Biochemist: The target is a cyclophilin-like domain-containing protein from Ramlibacter albus, possibly just one domain of it: MKIVIEIDGKPIAATLDDTTMGREFAAMLPLTLTLTDYGNMEKVAELPRKLAPRDAPRGADPDIGDIAYYPAWGKVRIFYKDLGYLDGLVKLGSIDASIAPLQVPGPLRVVIKRLEPAR

The starting design is a 94-residue minibinder: MRRAARRAFRVLRRLYRRMRRRLSRRERRELNRALRVLVRYLRAAGAYPPELLAYFEAEGVDPNSEDQAVDLLMHALVDHGYEGVQEGLRRALQ

Backbone model:
């Protein structure tokens, strides 16, 4: 499923995986979130409600640009550096564009929404 | 449990120096397993260093959650901003 992450009105293309968890995240869209830095590795935000992991692998080893959910924390996570393998991490999708706008230090207000309004 | 934690710490120290360059996917899984062993011991023994407990609080991480604690330690080691916690871990395992 194609989605957009808007930062200051500038769209960043992304794709959610066709998985149970990717579809459950998509069902929450549109979302207005404040993404904050967790270390120098990622942007994170708490979701308005927690997702229960279903049909998810034991863990994930995210690549740069991956969008993931961490049930132990209740947060969506977007990686701009390579962290490594984490048990319990659920990959949701990935950024299709440059990750550079997400690497700007400090809080980012974003709107996450579906790109395809029909069907 | 303490002996396994000391062995896990030696694995951590070996891999930590390489983390400044790059770890293979095999080494990343090895690091994750070592961190889980370490966290299980520290939590069970009530031996988290004060520096790590402060970092748990600052980041809103639950030290009683094994998954969250492993995540925080992974961040600290990979980001290279957590040298004091590495020394605190060494002291806790003496």
């Amino acid at each position: 499923m194609k989605i957009v992450i808007e930062i200051d009105g500038k769209p960043i293309a992304a794709t959610l995986d066709d998985t149970t968890m990717g579809r459950e995240f998509a069902a929450m869209l549109p979302l207005t979130l404040t993404l904050t830095d967790y270390g120098n590795m990622e942007k994170v935000a708490e979701l308005p409600r927690k997702l229960a992991p279903r049909d998810a692998p034991r863990g994930a080893d995210p690549d740069i640009g991956d969008i993931a959910y961490y049930p132990a924390w209740g947060k969506v996570r977007i990686f701009y550096k390579d962290l490594g393998y984490l048990d319990g991490l659920v990959k949701l999708g990935s950024i299709d564009a440059s990750i550079a706008p997400l690497q700007v230090p400090g809080p980012l207000r974003v709107v996450i929404k579906r790109l395809e309004p029909a069907r | 449990m303490r002996r396994a934690a000391r062995r896990a710490f030696r694995v951590l120290r070996r891999l930590y120096r390489r983390m400044r360059r790059r770890l293979s996917r095999r080494e990343r899984r090895e690091l994750n397993r070592a961190l889980r062993v370490l966290v299980r011991y520290l939590r069970a023994a009530g031996a988290y260093p004060p520096e790590l407990l402060a970092y748990f609080e600052a980041e809103g991480v639950d030290p009683n959650s094994e998954d969250q604690a492993v995540d925080l330690l992974m961040h600290a080691l990979v980001d290279h901003g957590y040298e004091g916690v590495q020394e605190g871990l060494r002291r806790a395992l003496q």

Where do they meet?

Structural biologist: Every structure and change in binding here is predicted, not measured. The binder's fourth helix lies against the target's Tyr38, Met41, Tyr70, Ala72, Trp73 and Leu83. Its second helix touches target Tyr85 and pairs arginines with target Asp61, Asp63, Asp82 and Asp87.

Biochemist: What is your best estimate: does E59K strengthen, weaken or preserve binding?

Structural biologist: Weakens, by this estimate. Glu59, in the binder's third helix, rests against target Tyr38. With lysine, the binder has no reliable placement, so its new contacts are unknown. Glu59 stays.

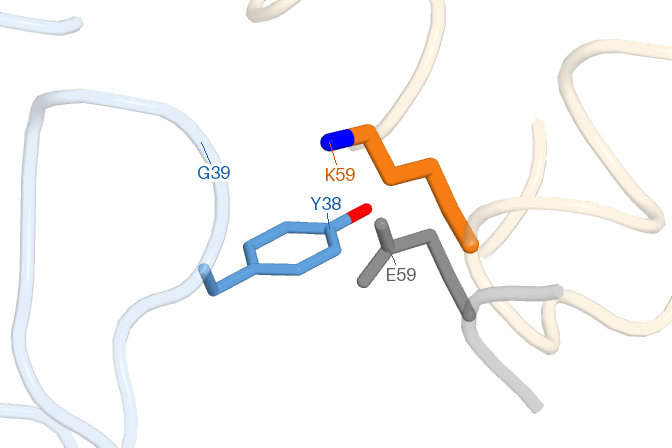
E59K beside target Tyr38 and Gly39, with the old side chain gray, the new one orange and target residues blue. In every panel, a dashed line is a polar contact in that particular model; the text follows the consensus of the predictions, so the two can differ.

Biochemist: Is the L72E mutant worse at binding than the start?

Structural biologist: No, it is predicted to be far better, and becomes the best design so far. Leu72, in the binder's fourth helix, simply leans on target Tyr38. Glutamate keeps that contact and adds a hydrogen bond, which leucine's side chain cannot make. That plausibly outweighs binder Asp71 now sitting near the target's similarly charged Glu42.

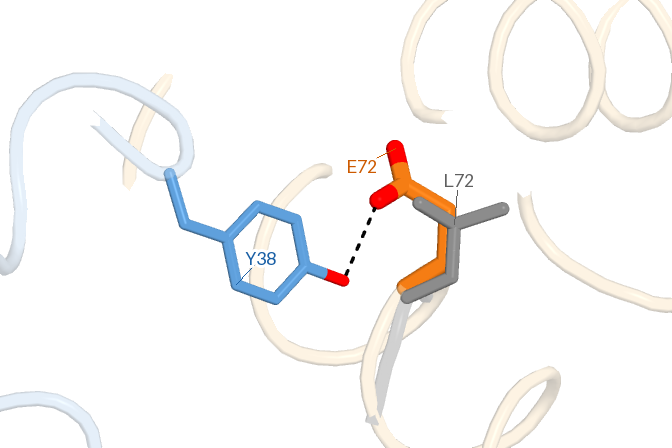
L72E beside target Tyr38.

Biochemist: How would you describe the impact of E59R?

Structural biologist: Negative, most likely. The binder's glutamate touches target Tyr38, whereas arginine finds no lasting partner. Losing that contact may be the cost, and Glu59 remains.

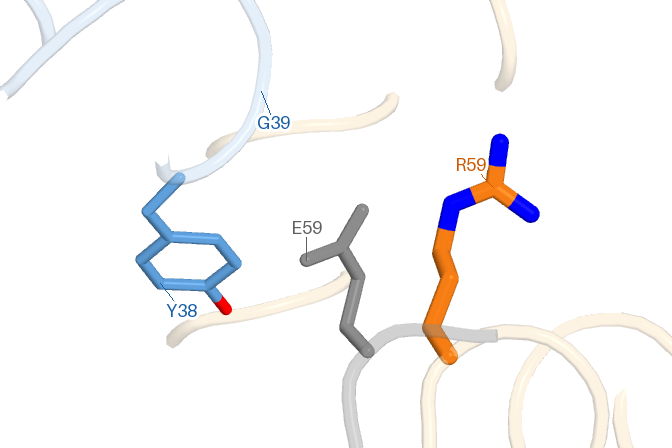
E59R near target Tyr38 and Gly39.

Biochemist: Does D67I/H75E compromise binding?

Structural biologist: Yes, severely in the prediction, so both are dropped. In the binder's fourth helix, Asp67 touches target Ala72 and makes a backbone hydrogen bond with target Tyr70. Binder His75 nestles among target Tyr38, Met41 and Leu83 and hydrogen-bonds to target Glu42. The mutant cannot be placed with confidence. A glutamate facing Glu42 could be repelled, but neither mutation can be blamed alone.

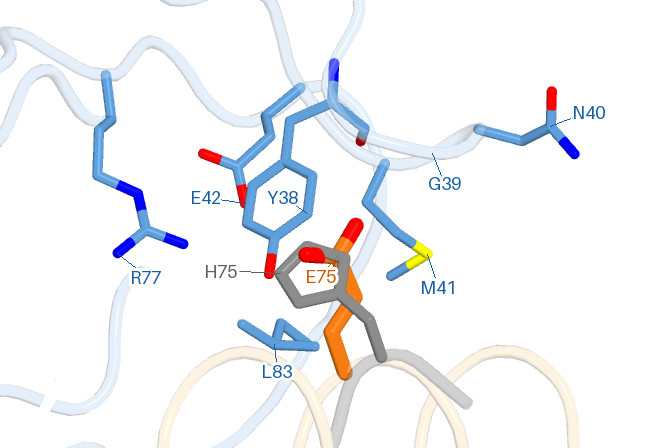
H75E overlaid on the earlier pose, among target Tyr38, Met41, Glu42, Arg77 and Leu83.

Biochemist: N32R: keep or toss?

Structural biologist: Toss; predicted binding worsens sharply. Asn32, in the binder's second helix, lies against target Tyr85 and hydrogen-bonds to the target backbone at Tyr85 and Asp87. Arginine leaves the binding arrangement uncertain. A short amide probably fits against that backbone where a long, charged side chain does not.

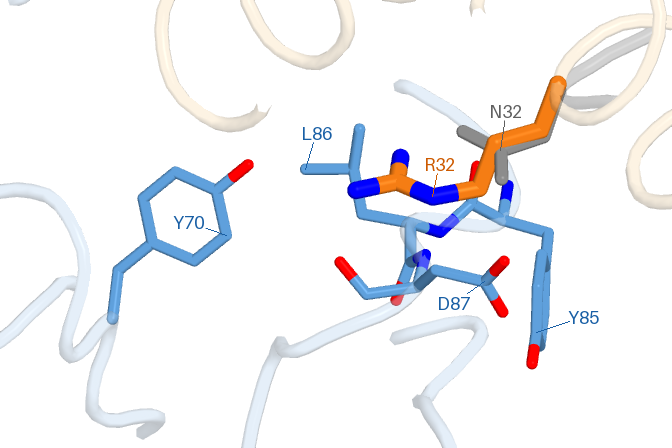
N32R overlaid on the earlier pose, near target Tyr70, Tyr85, Leu86 and Asp87.

Biochemist: Does H80T leave binding intact?

Structural biologist: No, it is expected to impair binding greatly, so His80 stays. Neither residue at this position in the binder's fourth helix holds a steady contact with the target. Binder Asp71 loses its packing against target Tyr38, but the contacts don't really explain so large a drop.

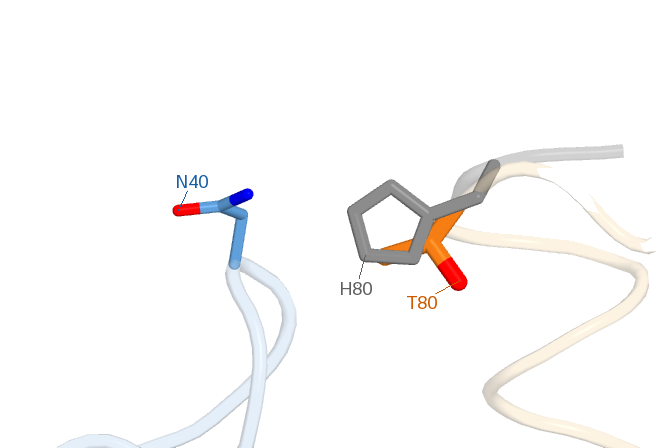
H80T with target Asn40.

Biochemist: Would you estimate that R29K/E59Q strengthens, weakens or preserves binding?

Structural biologist: Weakens, by this estimate, and neither is kept. At position 29 in the binder's second helix, lysine rests on target Tyr85 as arginine does. Binder Gln59 loses glutamate's contact with target Tyr38, and binder Arg33 comes near the target's likewise positive Arg58. Either effect could contribute.

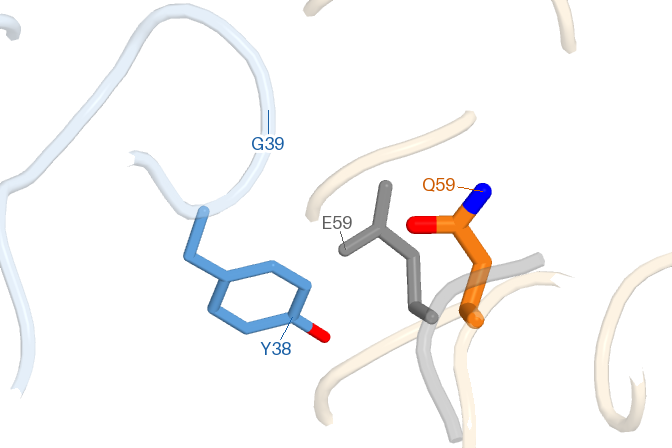
E59Q near target Tyr38 and Gly39.

Biochemist: Is E59K/S65R worse at binding than the best design so far?

Structural biologist: Yes, it is computed to be much worse, and is discarded. It replaces binder Glu59, beside target Tyr38, and the binder's loop residue Ser65, which only grazes target Ala72. No dependable arrangement emerges. E59K alone is unfavorable in the starting design, but the share due to S65R is unclear.

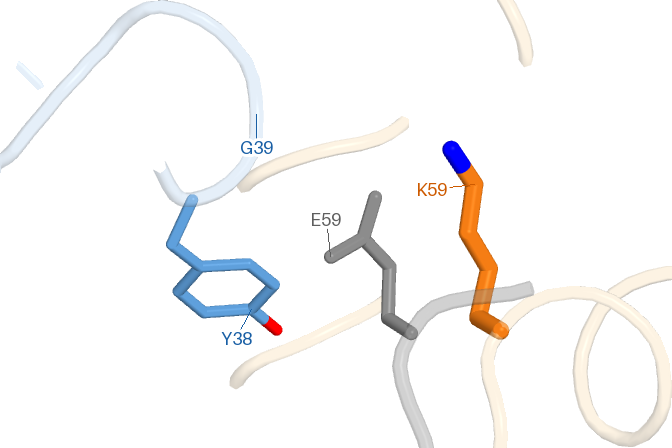
E59K near target Tyr38 and Gly39.

Biochemist: What impact does R29E/R36K have on binding?

Structural biologist: Positive, most likely, and both carry forward. In the binder's second helix, Glu29 preserves the packing against target Tyr85. Binder Arg36 only brushes target Asp87 by this stage, whereas Lys36 forms a salt bridge with it, despite lying near the target's positive Arg58. The bridge may help, as may lowering the helix's positive charge, but I can't divide the credit.

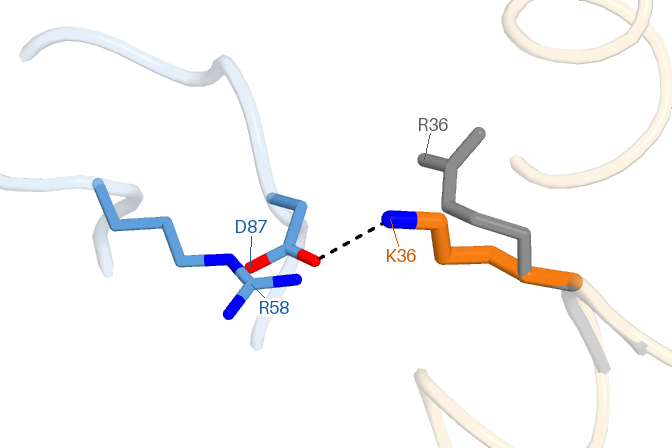
R36K with target Arg58 and Asp87.

Biochemist: Does E29Y compromise binding relative to that design?

Structural biologist: Yes, according to the prediction, so Glu29 stays. Both side chains lie against target Tyr85, while elsewhere binder Gln68 loses its packing against target Ala72. An aromatic ring apparently offers no advantage here, though the local contacts don't say why.

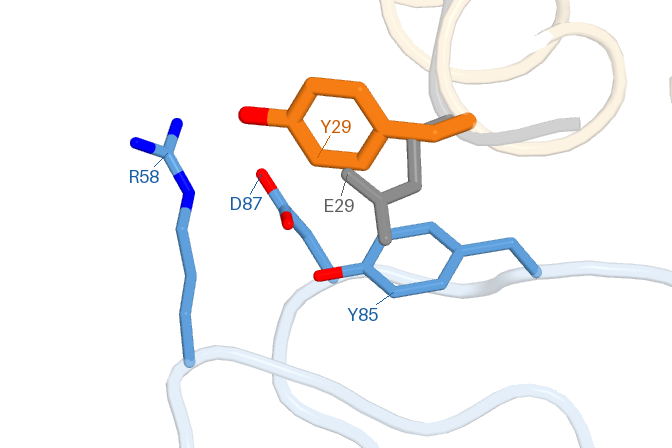
E29Y with target Arg58, Tyr85 and Asp87.

Biochemist: Keep or toss E72A?

Structural biologist: Toss; modelled binding worsens. Binder Glu72 hydrogen-bonds with target Tyr38, which alanine hardly reaches. Other contacts shift too: binder Asp71 trades a hydrogen bond with target Trp73 for one with Tyr38, and binder Arg28 loses its salt bridge to target Asp82. With both leucine and alanine trailing glutamate, side-chain hydrogen bonding looks like the useful feature.

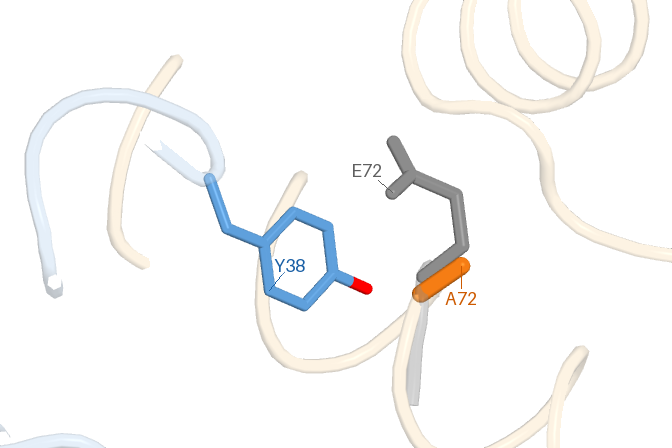
E72A beside target Tyr38.

Biochemist: Is binding left intact by N32Q/D79L?

Structural biologist: No, the prediction is a large loss, so neither is adopted. Binder Asn32 hydrogen-bonds to the target backbone at Tyr85 and Asp87. Asp79, in the binder's fourth helix, does so at target Asn40 and touches target Met41. The mutant's placement is unresolved. Glutamine may be too long, and leucine's side chain cannot hydrogen-bond, but their effects are not separable.

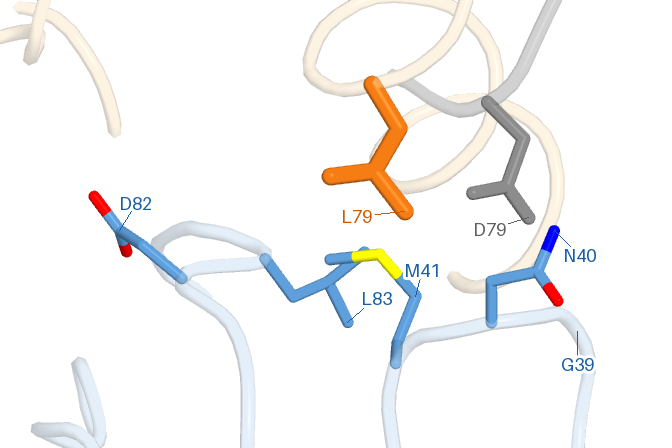
D79L overlaid on the earlier pose, near target Asn40, Met41 and Leu83.

Biochemist: And your estimate for K36Y: stronger, weaker or unchanged?

Structural biologist: Weaker, by this estimate. Tyrosine still touches target Asp87 but gives up lysine's salt bridge. Binder Met74 gains contacts with target Gly84 and Leu86, apparently too little to compensate. Charge pairing seems to matter here, and Lys36 stays.

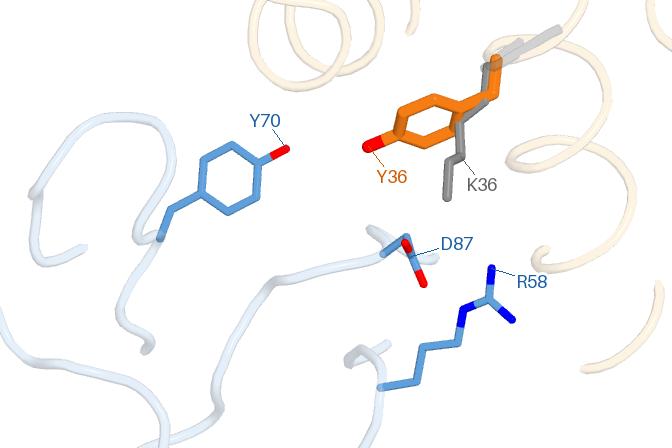
K36Y with target Arg58, Tyr70 and Asp87.

Biochemist: Is the E59W mutant worse at binding than the best design so far?

Structural biologist: No, it is predicted to be better, and is kept. Tryptophan retains glutamate's contact with target Tyr38 and extends to target Gly39, although binder Asp71 stops packing against Tyr38. Lysine, arginine and glutamine show no dependable contact there, so covering this patch probably matters more than carrying a negative charge. Tryptophan's broad, flat rings suit that job.

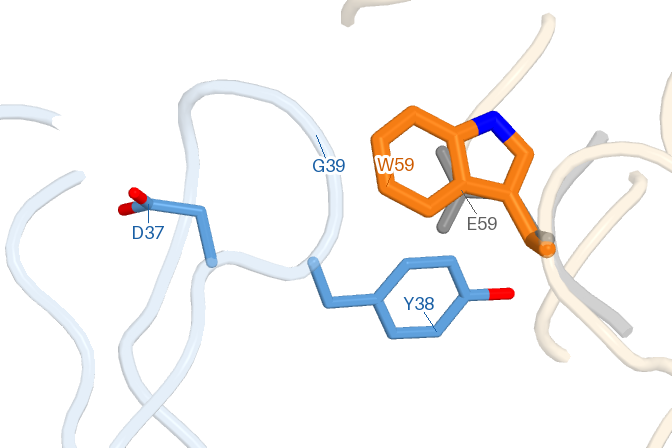
E59W with target Asp37, Tyr38 and Gly39.

Biochemist: How would you describe the effect of M74Y?

Structural biologist: Strongly negative, most likely, so Met74 remains. This methionine in the binder's fourth helix sits against target Leu83, and the tyrosine mutant has no trustworthy placement. A flexible, nonpolar chain may fit where a rigid ring with a hydroxyl cannot.

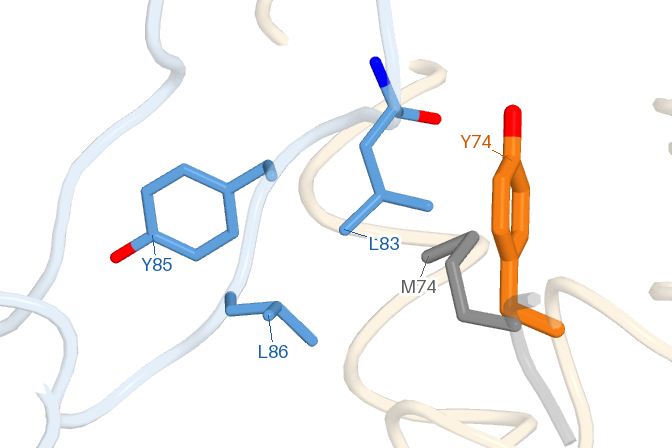
M74Y overlaid on the earlier pose, near target Leu83, Tyr85 and Leu86.

Biochemist: Does R28H/V61L compromise binding?

Structural biologist: Yes, computed binding falls steeply, and both are rejected. Arg28, in the binder's second helix, forms a salt bridge with target Asp61, while the binder's loop residue Val61 touches target Trp73. The mutant's contacts are uncertain. Histidine, shorter and mostly neutral, could lose the bridge, and leucine could crowd the tryptophan; either or both might be responsible.

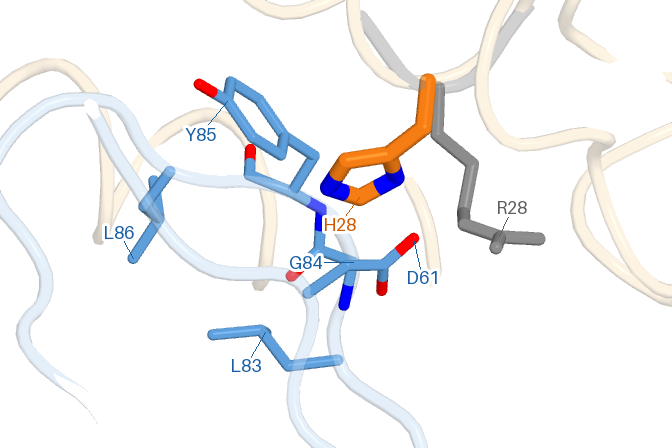
R28H overlaid on the earlier pose, near target Asp61, Leu83 and Tyr85.

Biochemist: Which design comes out best overall?

Structural biologist: The one carrying R29E/R36K/E59W/L72E. It is predicted to bind far better than the start, with a confidently modelled interface: MRRAARRAFRVLRRLYRRMRRRLSRREREELNRALKVLVRYLRAAGAYPPELLAYFEAWGVDPNSEDQAVDELMHALVDHGYEGVQEGLRRALQ

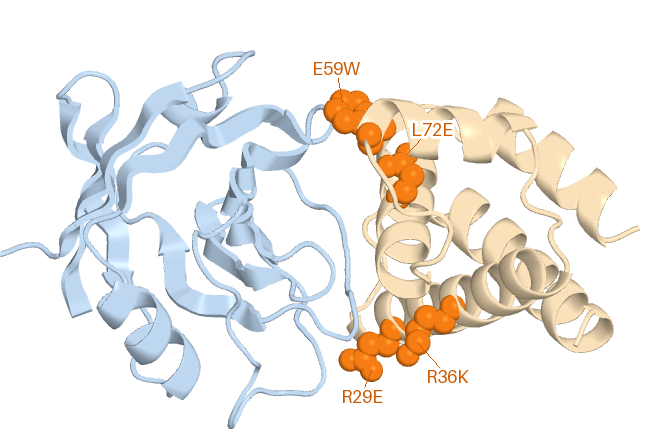
The final complex, with the target pale blue, the binder pale orange and side chains that differ from the start as orange spheres.

Biochemist: So what does this target want from a binder?

Structural biologist: The predictions favor engaging target Tyr38 in two ways, with a hydrogen-bonding glutamate at binder position 72 and a broad aromatic at 59. Along the binder's fourth helix, they favor keeping nonpolar Met74 against target Leu83, His75 bonded to target Glu42, and Asp79 bonded to target Asn40. Binder Asp71 also pairs with target Arg77, though no mutant tests it.

On the binder's second helix, they favor compact Asn32 and acidic Glu29 beside target Tyr85, with positive Arg28 and Lys36 facing target Asp61 and Asp87. The evidence for binder positions 28, 75 and 79 comes only from double mutants.

In the binder, the predictions argue against positive residues at 59, leucine or alanine at 72, longer side chains at 32, and tyrosine at 29, 36 or 74. They also favor leaving His80 alone, even though it has no steady partner on the target.